Student: A tryptophan sits on a loop in this site, alongside a patch rich in acidic residues. The target is a bacterial C2H2-type domain-containing protein, and the binder is an antibody Fv.

Target: MYKCPVCGYKGLEAPPYESGSPSFEICPSCGTEFGYDDAETDHATLRHVWIEAGAKWWSSSTCPPPGWNPYEQLREAKLPSN

Starting antibody: VH: EVQLQQSGPELVKPGASVKMSCKASGYTVTKSIMHWVKQKPGQGLEWIGYINIKDGDTKYNEKFKGKATLTSDKSSSTAYMELSSLTSEDSAVYYCARGKTLKYWGQGTLVTVSA VL: DIVMTQSPATLSVTPGDRVSLSCRASQSVGLLLHWYRQKSHESPRLLIKYASLLSSGIPSRFSGSGSGSDFTLSINSVEPEDVGVYYCQNYLDYRVTFGSGTKLEIK

Folding the sequences together gives this model.
């Protein structure tokens, strides 16, 4: 499993990038599509926007892990929460 | 280069149904979000809903529940919208648009409902 | 549902004018506010994403500002090609709402 560089979600099935090539996977937590959303907007900006909108779980087809807390996720990933 | 190609214009009678398509090219879009947007002549933009092409999951504007049905074919990177029980209020251009920022738009499909 | 109110409804200007278009949301949308221009007989074009970030290929005369519920699109020197309808759009809670639009005309 791989970590989302935007929100710190640890359950990605593929790395966001491999040898500079994007996966085009969508993170179920923050909804970032790697190679599309982050092509012109850096991960720190996407994180800030996600946090400012309430850091809500994106996917309607995948449930958050039990006890999911976006600020705990950020902290465990050593990413800023502000 | 990402492009969204929509099916051609439709002239249909009241009470009928119509199904239109939006095909993505330039990327593998097996996991993309595709939005659908209505625009009546001379009027603004109205969101219908989106579909996740990967798994067929949908979210609808409540106004369009029962009117619009969104489906997809992952293998061809194509999203579909079916409009049912057509009336003159459904005469509009219908756009597809990709992604969270709706950066890439199709050219629109004109639907004309005429007795 | 979030109501997006744009003002003015129509703006008639002379090329070279500086203009500002207002978009107000009925509740805070954070930075999830995008701006589009739609020219006659064309699809909408993304101008500004996340309130203030210029989309690629968009001239630098366009800028966006604001956060929360009050947003502004500015054009620092209007050109004839800027004629069209401008829409704001939010994406709060992964639902899309467009504003009513501002029509920009050249006198």
């Amino acid at each position: 499993m791989y970590k989302c560089p935007v929100c710190g979600y640890k359950g990605l099935e593929a790395p966001p990038y491999e040898s500079g090539s994007p996966s085009f996977e969508i993170c179920p937590s923050c909804g970032t599509e790697f190679g599309y959303d982050d092509a012109e907007t850096d991960h720190a900006t996407l994180r800030h926007v996600w946090i400012e909108a309430g850091a809500k779980w994106w996917s309607s087809s995948t449930c958050p892990p039990p006890g999911w807390n976006p600020y705990e996720q950020l902290r465990e990933a050593k990413l800023p929460s502000n | 280069e990402v492009q969204l190609q929509q099916s051609g214009p439709e002239l249909v009678k009241p009470g009928a149904s119509v199904k239109m398509s939006c095909k993505a090219s330039g990327y593998t879009v097996t996991k993309s979000i595709m939005h659908w947007v209505k625009q009546k002549p001379g009027q603004g933009l109205e969101w219908i809903g989106y579909i996740n092409i990967k798994d067929g999951d949908t979210k609808y504007n409540e106004k369009f529940k029962g009117k619009a049905t969104l489906t997809s074919d992952k293998s061809s990177s194509t999203a579909y919208m079916e409009l049912s029980s057509l009336t003159s209020e459904d005469s509009a251009v219908y756009y597809c648009a990709r992604g969270k920022t709706l950066k890439y738009w199709g050219q629109g499909t004109l639907v004309t409902v005429s007795a | 549902d979030i109501v997006m109110t744009q003002s003015p409804a129509t703006l008639s200007v002379t090329p070279g004018d500086r203009v500002s278009l207002s978009c107000r949301a009925s509740q805070s949308v954070g930075l999830l506010l995008h701006w589009y221009r739609q020219k006659s007989h064309e699809s909408p074009r993304l101008l500004i994403k996340y309130a203030s970030l210029l989309s690629s290929g968009i001239p630098s005369r366009f800028s966006g500002s604001g956060s929360g519920s009050d947003f502004t699109l500015s054009i620092n020197s209007v050109e004839p090609e800027d004629v069209g309808v401008y829409y704001c759009q939010n994406y709060l809670d992964y639902r899309v709402t467009f504003g009513s639009g501002t029509k920009l005309e050249i006198k």

How should I read the results?

Tutor: Every structure and shift in binding here comes from computation, not experiment. Numbering runs sequentially along each chain rather than following an antibody scheme. That tryptophan is the target's Trp58. Each mutant is compared with the template, the best design so far.

Student: Light-chain Ser56, in CDR-L2, hydrogen-bonds to the target's Glu40. What does S56T do?

Tutor: Predicted affinity is about the same, so the template stands. Threonine keeps the hydroxyl and the bond, and its extra methyl seems to add little.

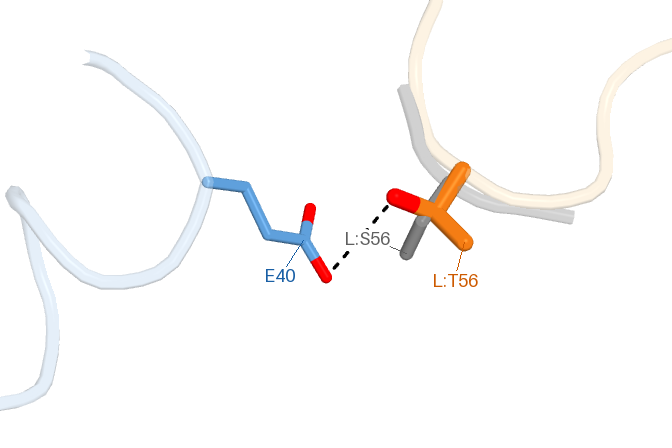
Light-chain S56T beside Glu40, with the old side chain gray, the new one orange and target residues blue. Only one of the repeated predictions is pictured each time, with dashes for its possible hydrogen bonds; the text goes by what most predictions agree on, which may be fewer bonds.

Student: Heavy-chain Gly56, in CDR-H2, has no steady target contact. What about G56D?

Tutor: There is no real change in predicted affinity. The aspartate finds no lasting partner either.

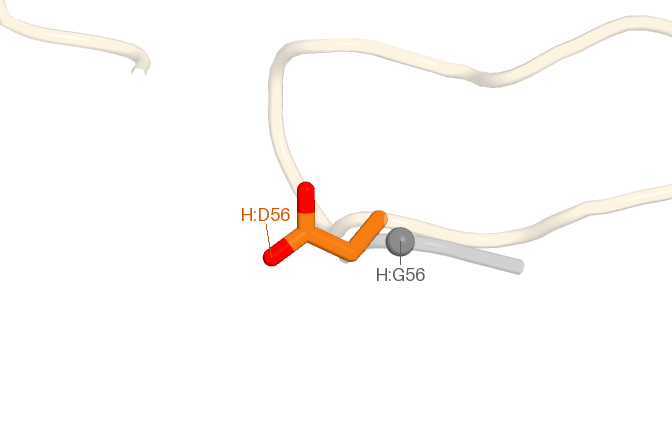
Heavy-chain G56D, with no target residue near enough to draw.

Student: In CDR-H3, heavy-chain Lys100 hydrogen-bonds to the backbone of the target's Cys30 and rests against Gly31. And K100R?

Tutor: Predicted affinity is higher, and this becomes the template. Arginine keeps those contacts while also packing against the target's Asp37 and forming a salt bridge with it. Its broad guanidinium group probably lets it serve the backbone and the carboxylate together.

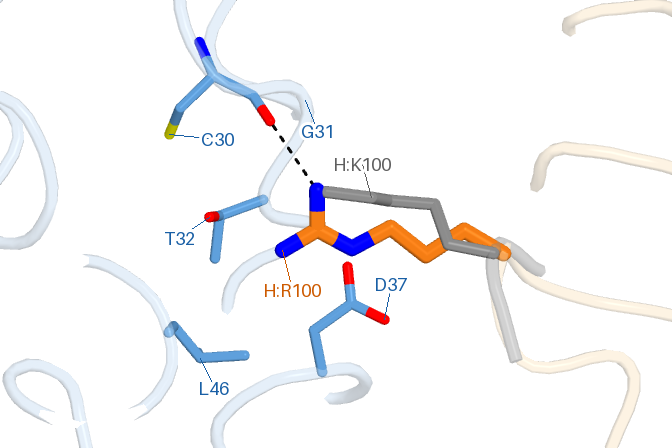
Heavy-chain K100R with the target's Cys30, Gly31 and Asp37.

Student: Heavy-chain Tyr27, in CDR-H1, lies against the target's Phe24. How does Y27F fare?

Tutor: It leaves predicted affinity about level and is not kept. Without the hydroxyl, the ring only grazes Phe24, suggesting that little depends on close packing here.

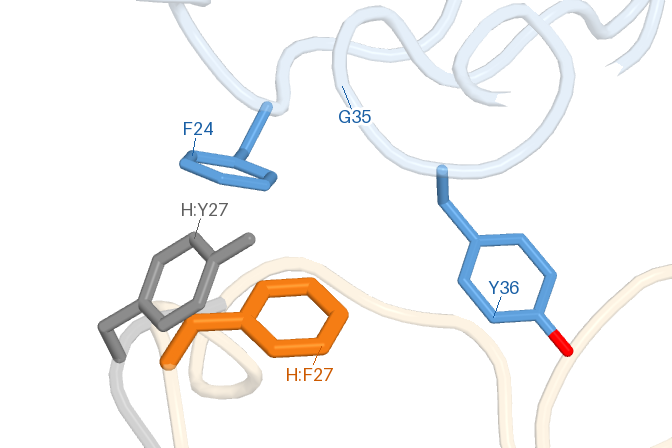
Heavy-chain Y27F near the target's Phe24, Gly35 and Tyr36.

Student: What if S56K replaces light-chain Ser56, the hydrogen-bond partner of the target's Glu40?

Tutor: Predicted affinity hardly moves. Lysine leans on Glu40 without a hydrogen bond or salt bridge, and heavy-chain Tyr50 loses contact with the target's Trp58. Placing opposite charges nearby does not guarantee that they pair.

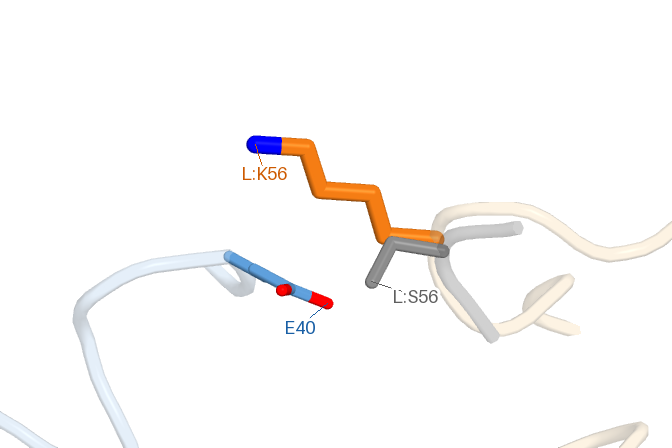
Light-chain S56K beside the target's Glu40.

Student: Heavy-chain Asn52, in CDR-H2, just brushes the target's Ile26 and Trp58. What comes of N52A?

Tutor: Much the same predicted affinity. Alanine makes no steady contact, while heavy-chain Asp57 gains hydrogen bonds along the target's Ser59, Ser60 and Ser61. The asparagine appears dispensable, but the template stays.

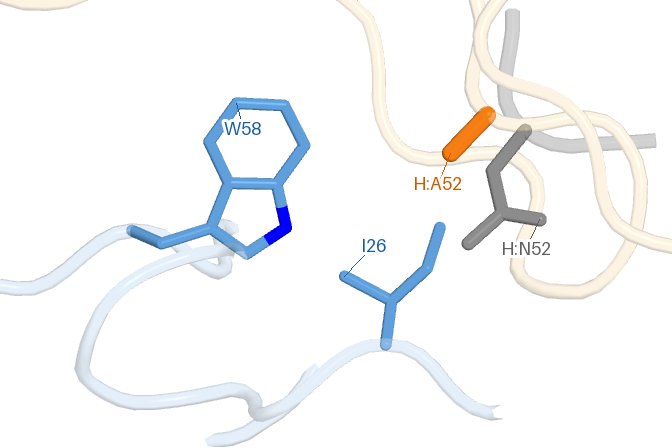
Heavy-chain N52A near the target's Ile26 and Trp58.

Student: In CDR-L1, light-chain Leu31 packs against Val49 on a target helix. What happens with L31F?

Tutor: Predicted affinity is lower, so leucine stays. The ring lies against the target's Glu52 instead of Val49, and light-chain Asp93 stops packing against the target's Lys56. The larger, rigid side chain probably fits this hydrophobic spot less well.

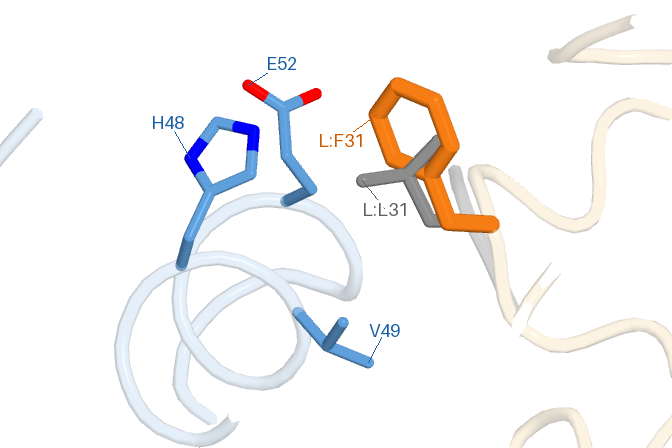
Light-chain L31F with the target's His48, Val49 and Glu52.

Student: Heavy-chain Gly99, in CDR-H3, makes glancing contact with the target's Tyr36. And G99L?

Tutor: Predicted affinity holds roughly steady. Leucine packs against Tyr36, but heavy-chain Arg98 loses its backbone hydrogen bond to that residue, and some packing on the target's Glu25 and Trp58 goes too. Gains and losses may cancel, and glycine remains.

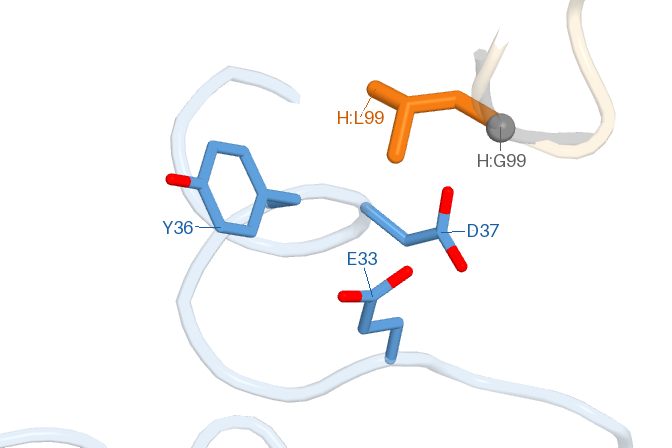
Heavy-chain G99L with the target's Glu33, Tyr36 and Asp37.

Student: Heavy-chain Leu102, in the same loop, has no lasting target contact. What does L102F give?

Tutor: No appreciable difference in predicted affinity. The ring only skims the target's Tyr36, and light-chain Tyr94 loses a hydrogen bond to the target's Trp50. The template is unchanged.

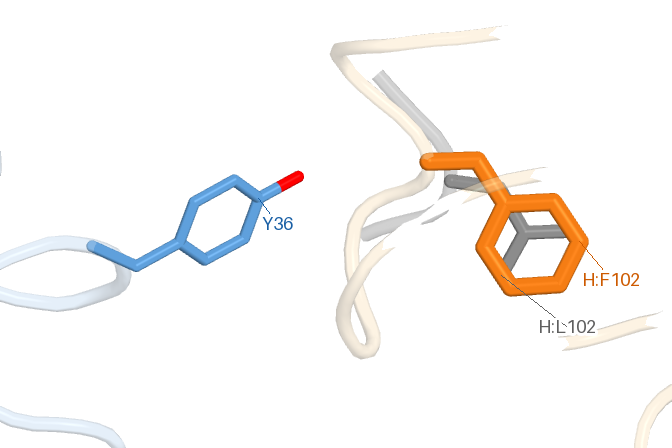
Heavy-chain L102F near the target's Tyr36.

Student: Heavy-chain Ser32, in CDR-H1, lightly touches the target's Glu33. How about S32D?

Tutor: This mutant has lower predicted affinity and is set aside. The aspartate puts negative charge close to Glu33, so repulsion is the likely cause. Among other rearrangements, heavy-chain Arg100 stops packing against the target's Asp37.

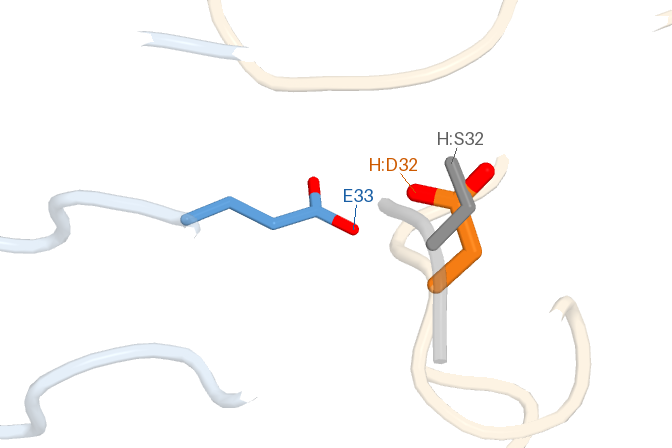
Heavy-chain S32D beside the target's Glu33.

Student: Light-chain Tyr94, in CDR-L3, hydrogen-bonds to the target's Trp50 and the Lys56 backbone, and packs against Lys56 and Trp58. What does Y94H do?

Tutor: It gives higher predicted affinity and joins K100R in the template. Histidine trades the old bonds for one to the Trp58 backbone, and packs against Trp58 and Ser60. Elsewhere, heavy-chain Thr101 and the backbone of heavy-chain Lys103 gain hydrogen bonds to the target's Tyr36, though some other packing is lost. The smaller polar ring may suit the tryptophan's loop and let the antibody settle differently.

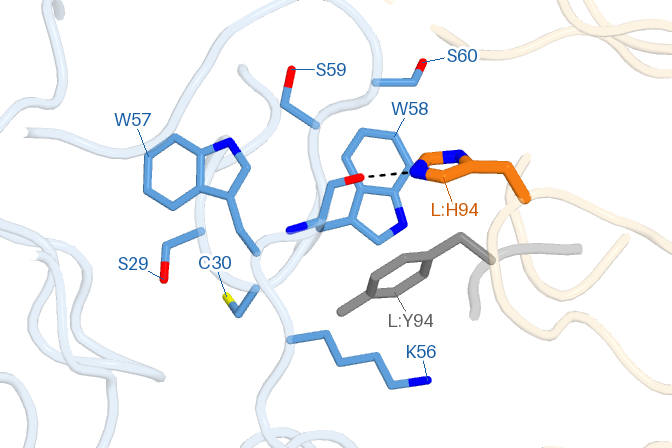
Light-chain Y94H with the target's Lys56, Trp58 and Ser60.

Student: Heavy-chain Thr28, in CDR-H1, has no steady target contact in this template. What about T28D?

Tutor: Predicted affinity is essentially unchanged, so threonine stays. Aspartate just reaches the target's Phe24. Heavy-chain Lys54 gains a salt bridge with the target's Glu13, without evident benefit.

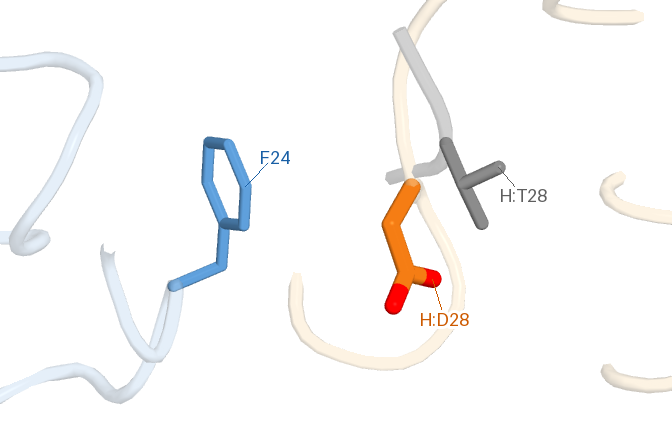
Heavy-chain T28D near the target's Phe24.

Student: Light-chain Leu32, in CDR-L1, sits against the target's Val49 and Ala53. And L32I?

Tutor: The two are about equal in predicted affinity. Isoleucine keeps Val49 but loses Ala53, so the altered branching seems tolerated. Leucine is retained.

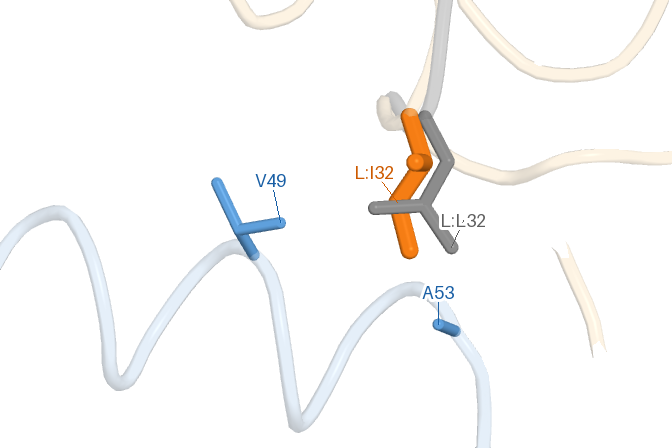
Light-chain L32I with the target's Val49 and Ala53.

Student: Light-chain Leu92, in CDR-L3, has no consistent partner on the target. How does L92I compare?

Tutor: Predicted affinity stays about where it is, and the template stands. Isoleucine does not engage the target either.

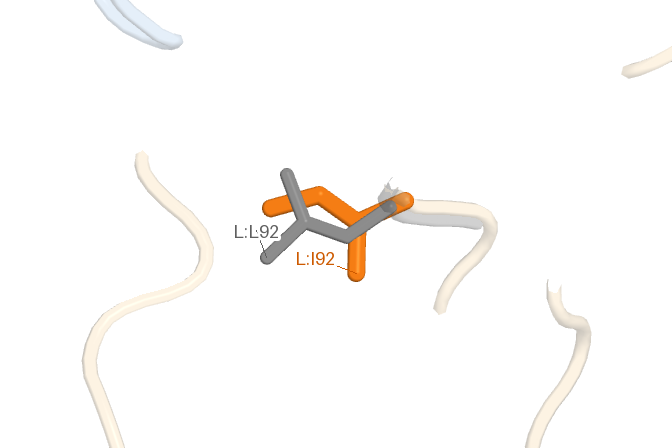
Light-chain L92I, with no target residue close enough to show.

Student: Light-chain Gly30, in CDR-L1, grazes the target's Glu52. What comes of G30A?

Tutor: With alanine, predicted affinity is higher, and the change enters the template. The methyl packs against the target's Glu52 and Ala53, although light-chain Leu32 loses contact with Val49. It probably fills a small gap against the helix and may also steady the loop.

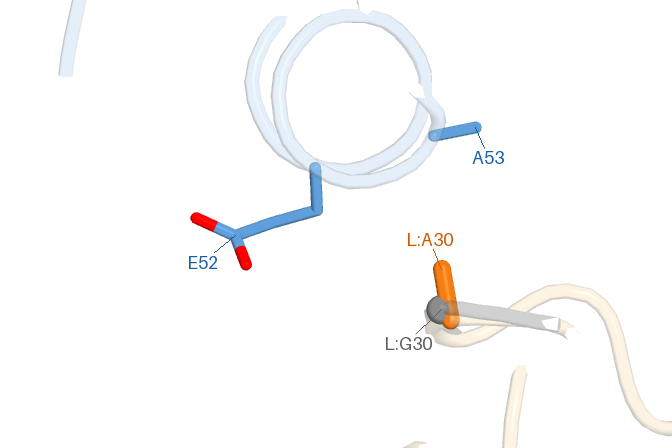
Light-chain G30A with the target's Glu52 and Ala53.

Student: Heavy-chain Lys103, in CDR-H3, forms a salt bridge with the target's Glu40, packs against Tyr36 and bonds to it through its own backbone. What does K103G do?

Tutor: Predicted affinity is about the same, and lysine stays. Only the backbone bond survives, and light-chain Ser56 also loses its hydrogen bond to Glu40. The contacts don't explain why this costs so little.

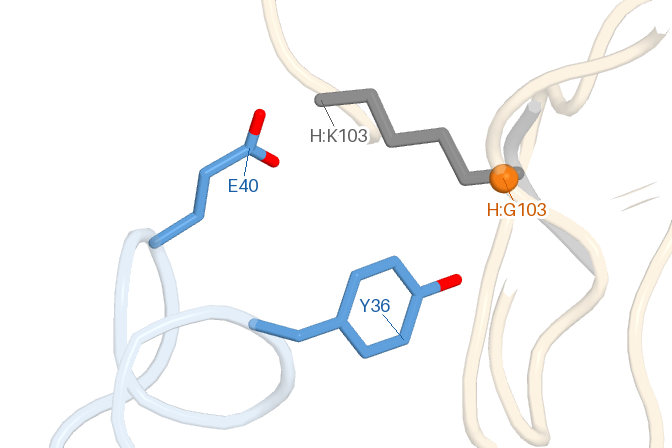
Heavy-chain K103G with the target's Tyr36 and Glu40.

Student: Heavy-chain Thr28 now brushes the target's Phe24. How does T28D fare on this template?

Tutor: It makes no clear difference to predicted affinity and is not adopted. Aspartate now packs against Phe24, but that contact seems worth little.

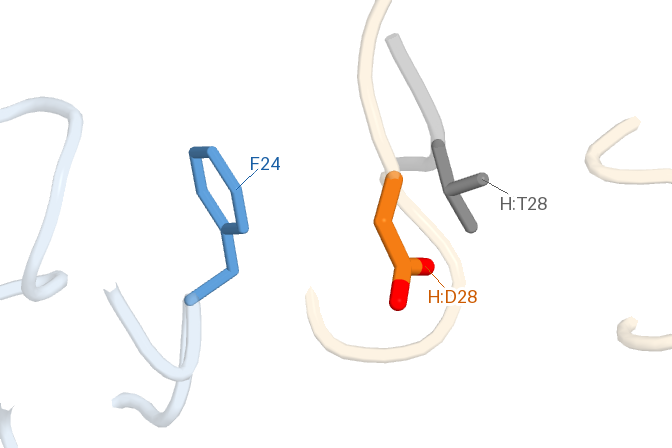
Heavy-chain T28D beside the target's Phe24.

Student: Which design is best overall?

Tutor: The one combining heavy-chain K100R with light-chain Y94H+G30A. Its predicted affinity is far higher than the starting antibody's, and its interface is modelled with confidence.

Final antibody: VH: EVQLQQSGPELVKPGASVKMSCKASGYTVTKSIMHWVKQKPGQGLEWIGYINIKDGDTKYNEKFKGKATLTSDKSSSTAYMELSSLTSEDSAVYYCARGRTLKYWGQGTLVTVSA VL: DIVMTQSPATLSVTPGDRVSLSCRASQSVALLLHWYRQKSHESPRLLIKYASLLSSGIPSRFSGSGSGSDFTLSINSVEPEDVGVYYCQNYLDHRVTFGSGTKLEIK

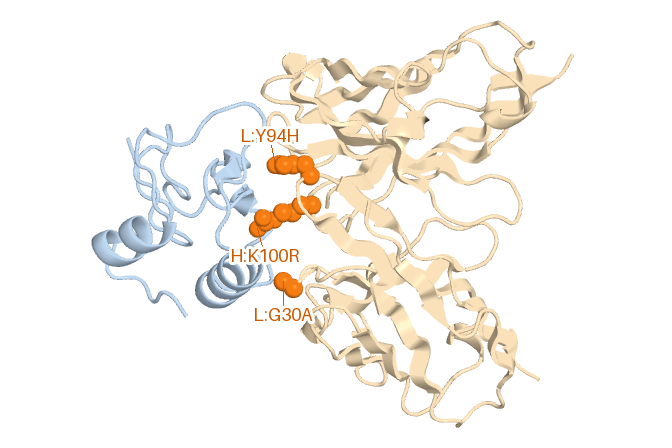
The whole final complex, with the target pale blue, the antibody pale orange and the changed side chains as orange spheres.

Student: So what does this target want from a binder?

Tutor: The predictions favor positive charge facing its acidic patch, especially arginine at heavy-chain 100, which reaches both Asp37 and the Cys30 backbone. Heavy-chain Arg98 pairs with the target's Glu33 and light-chain Lys49 with Glu40, though neither is tested by a change. CDR-H3 also holds the target's Tyr36 through packing and hydrogen bonds.

At the target's Trp58 loop, they favor a compact polar ring, histidine at light-chain 94. Along the helix bearing Val49, Glu52 and Ala53, they favor modest aliphatic side chains: alanine at light-chain 30, leucine at 31, and leucine or isoleucine at 32.

They argue against a bulky ring at light-chain 31 and negative charge at heavy-chain 32, next to the target's Glu33. Extra contact with the target's Phe24, or changes at positions that never reach the target, bring no clear predicted gain.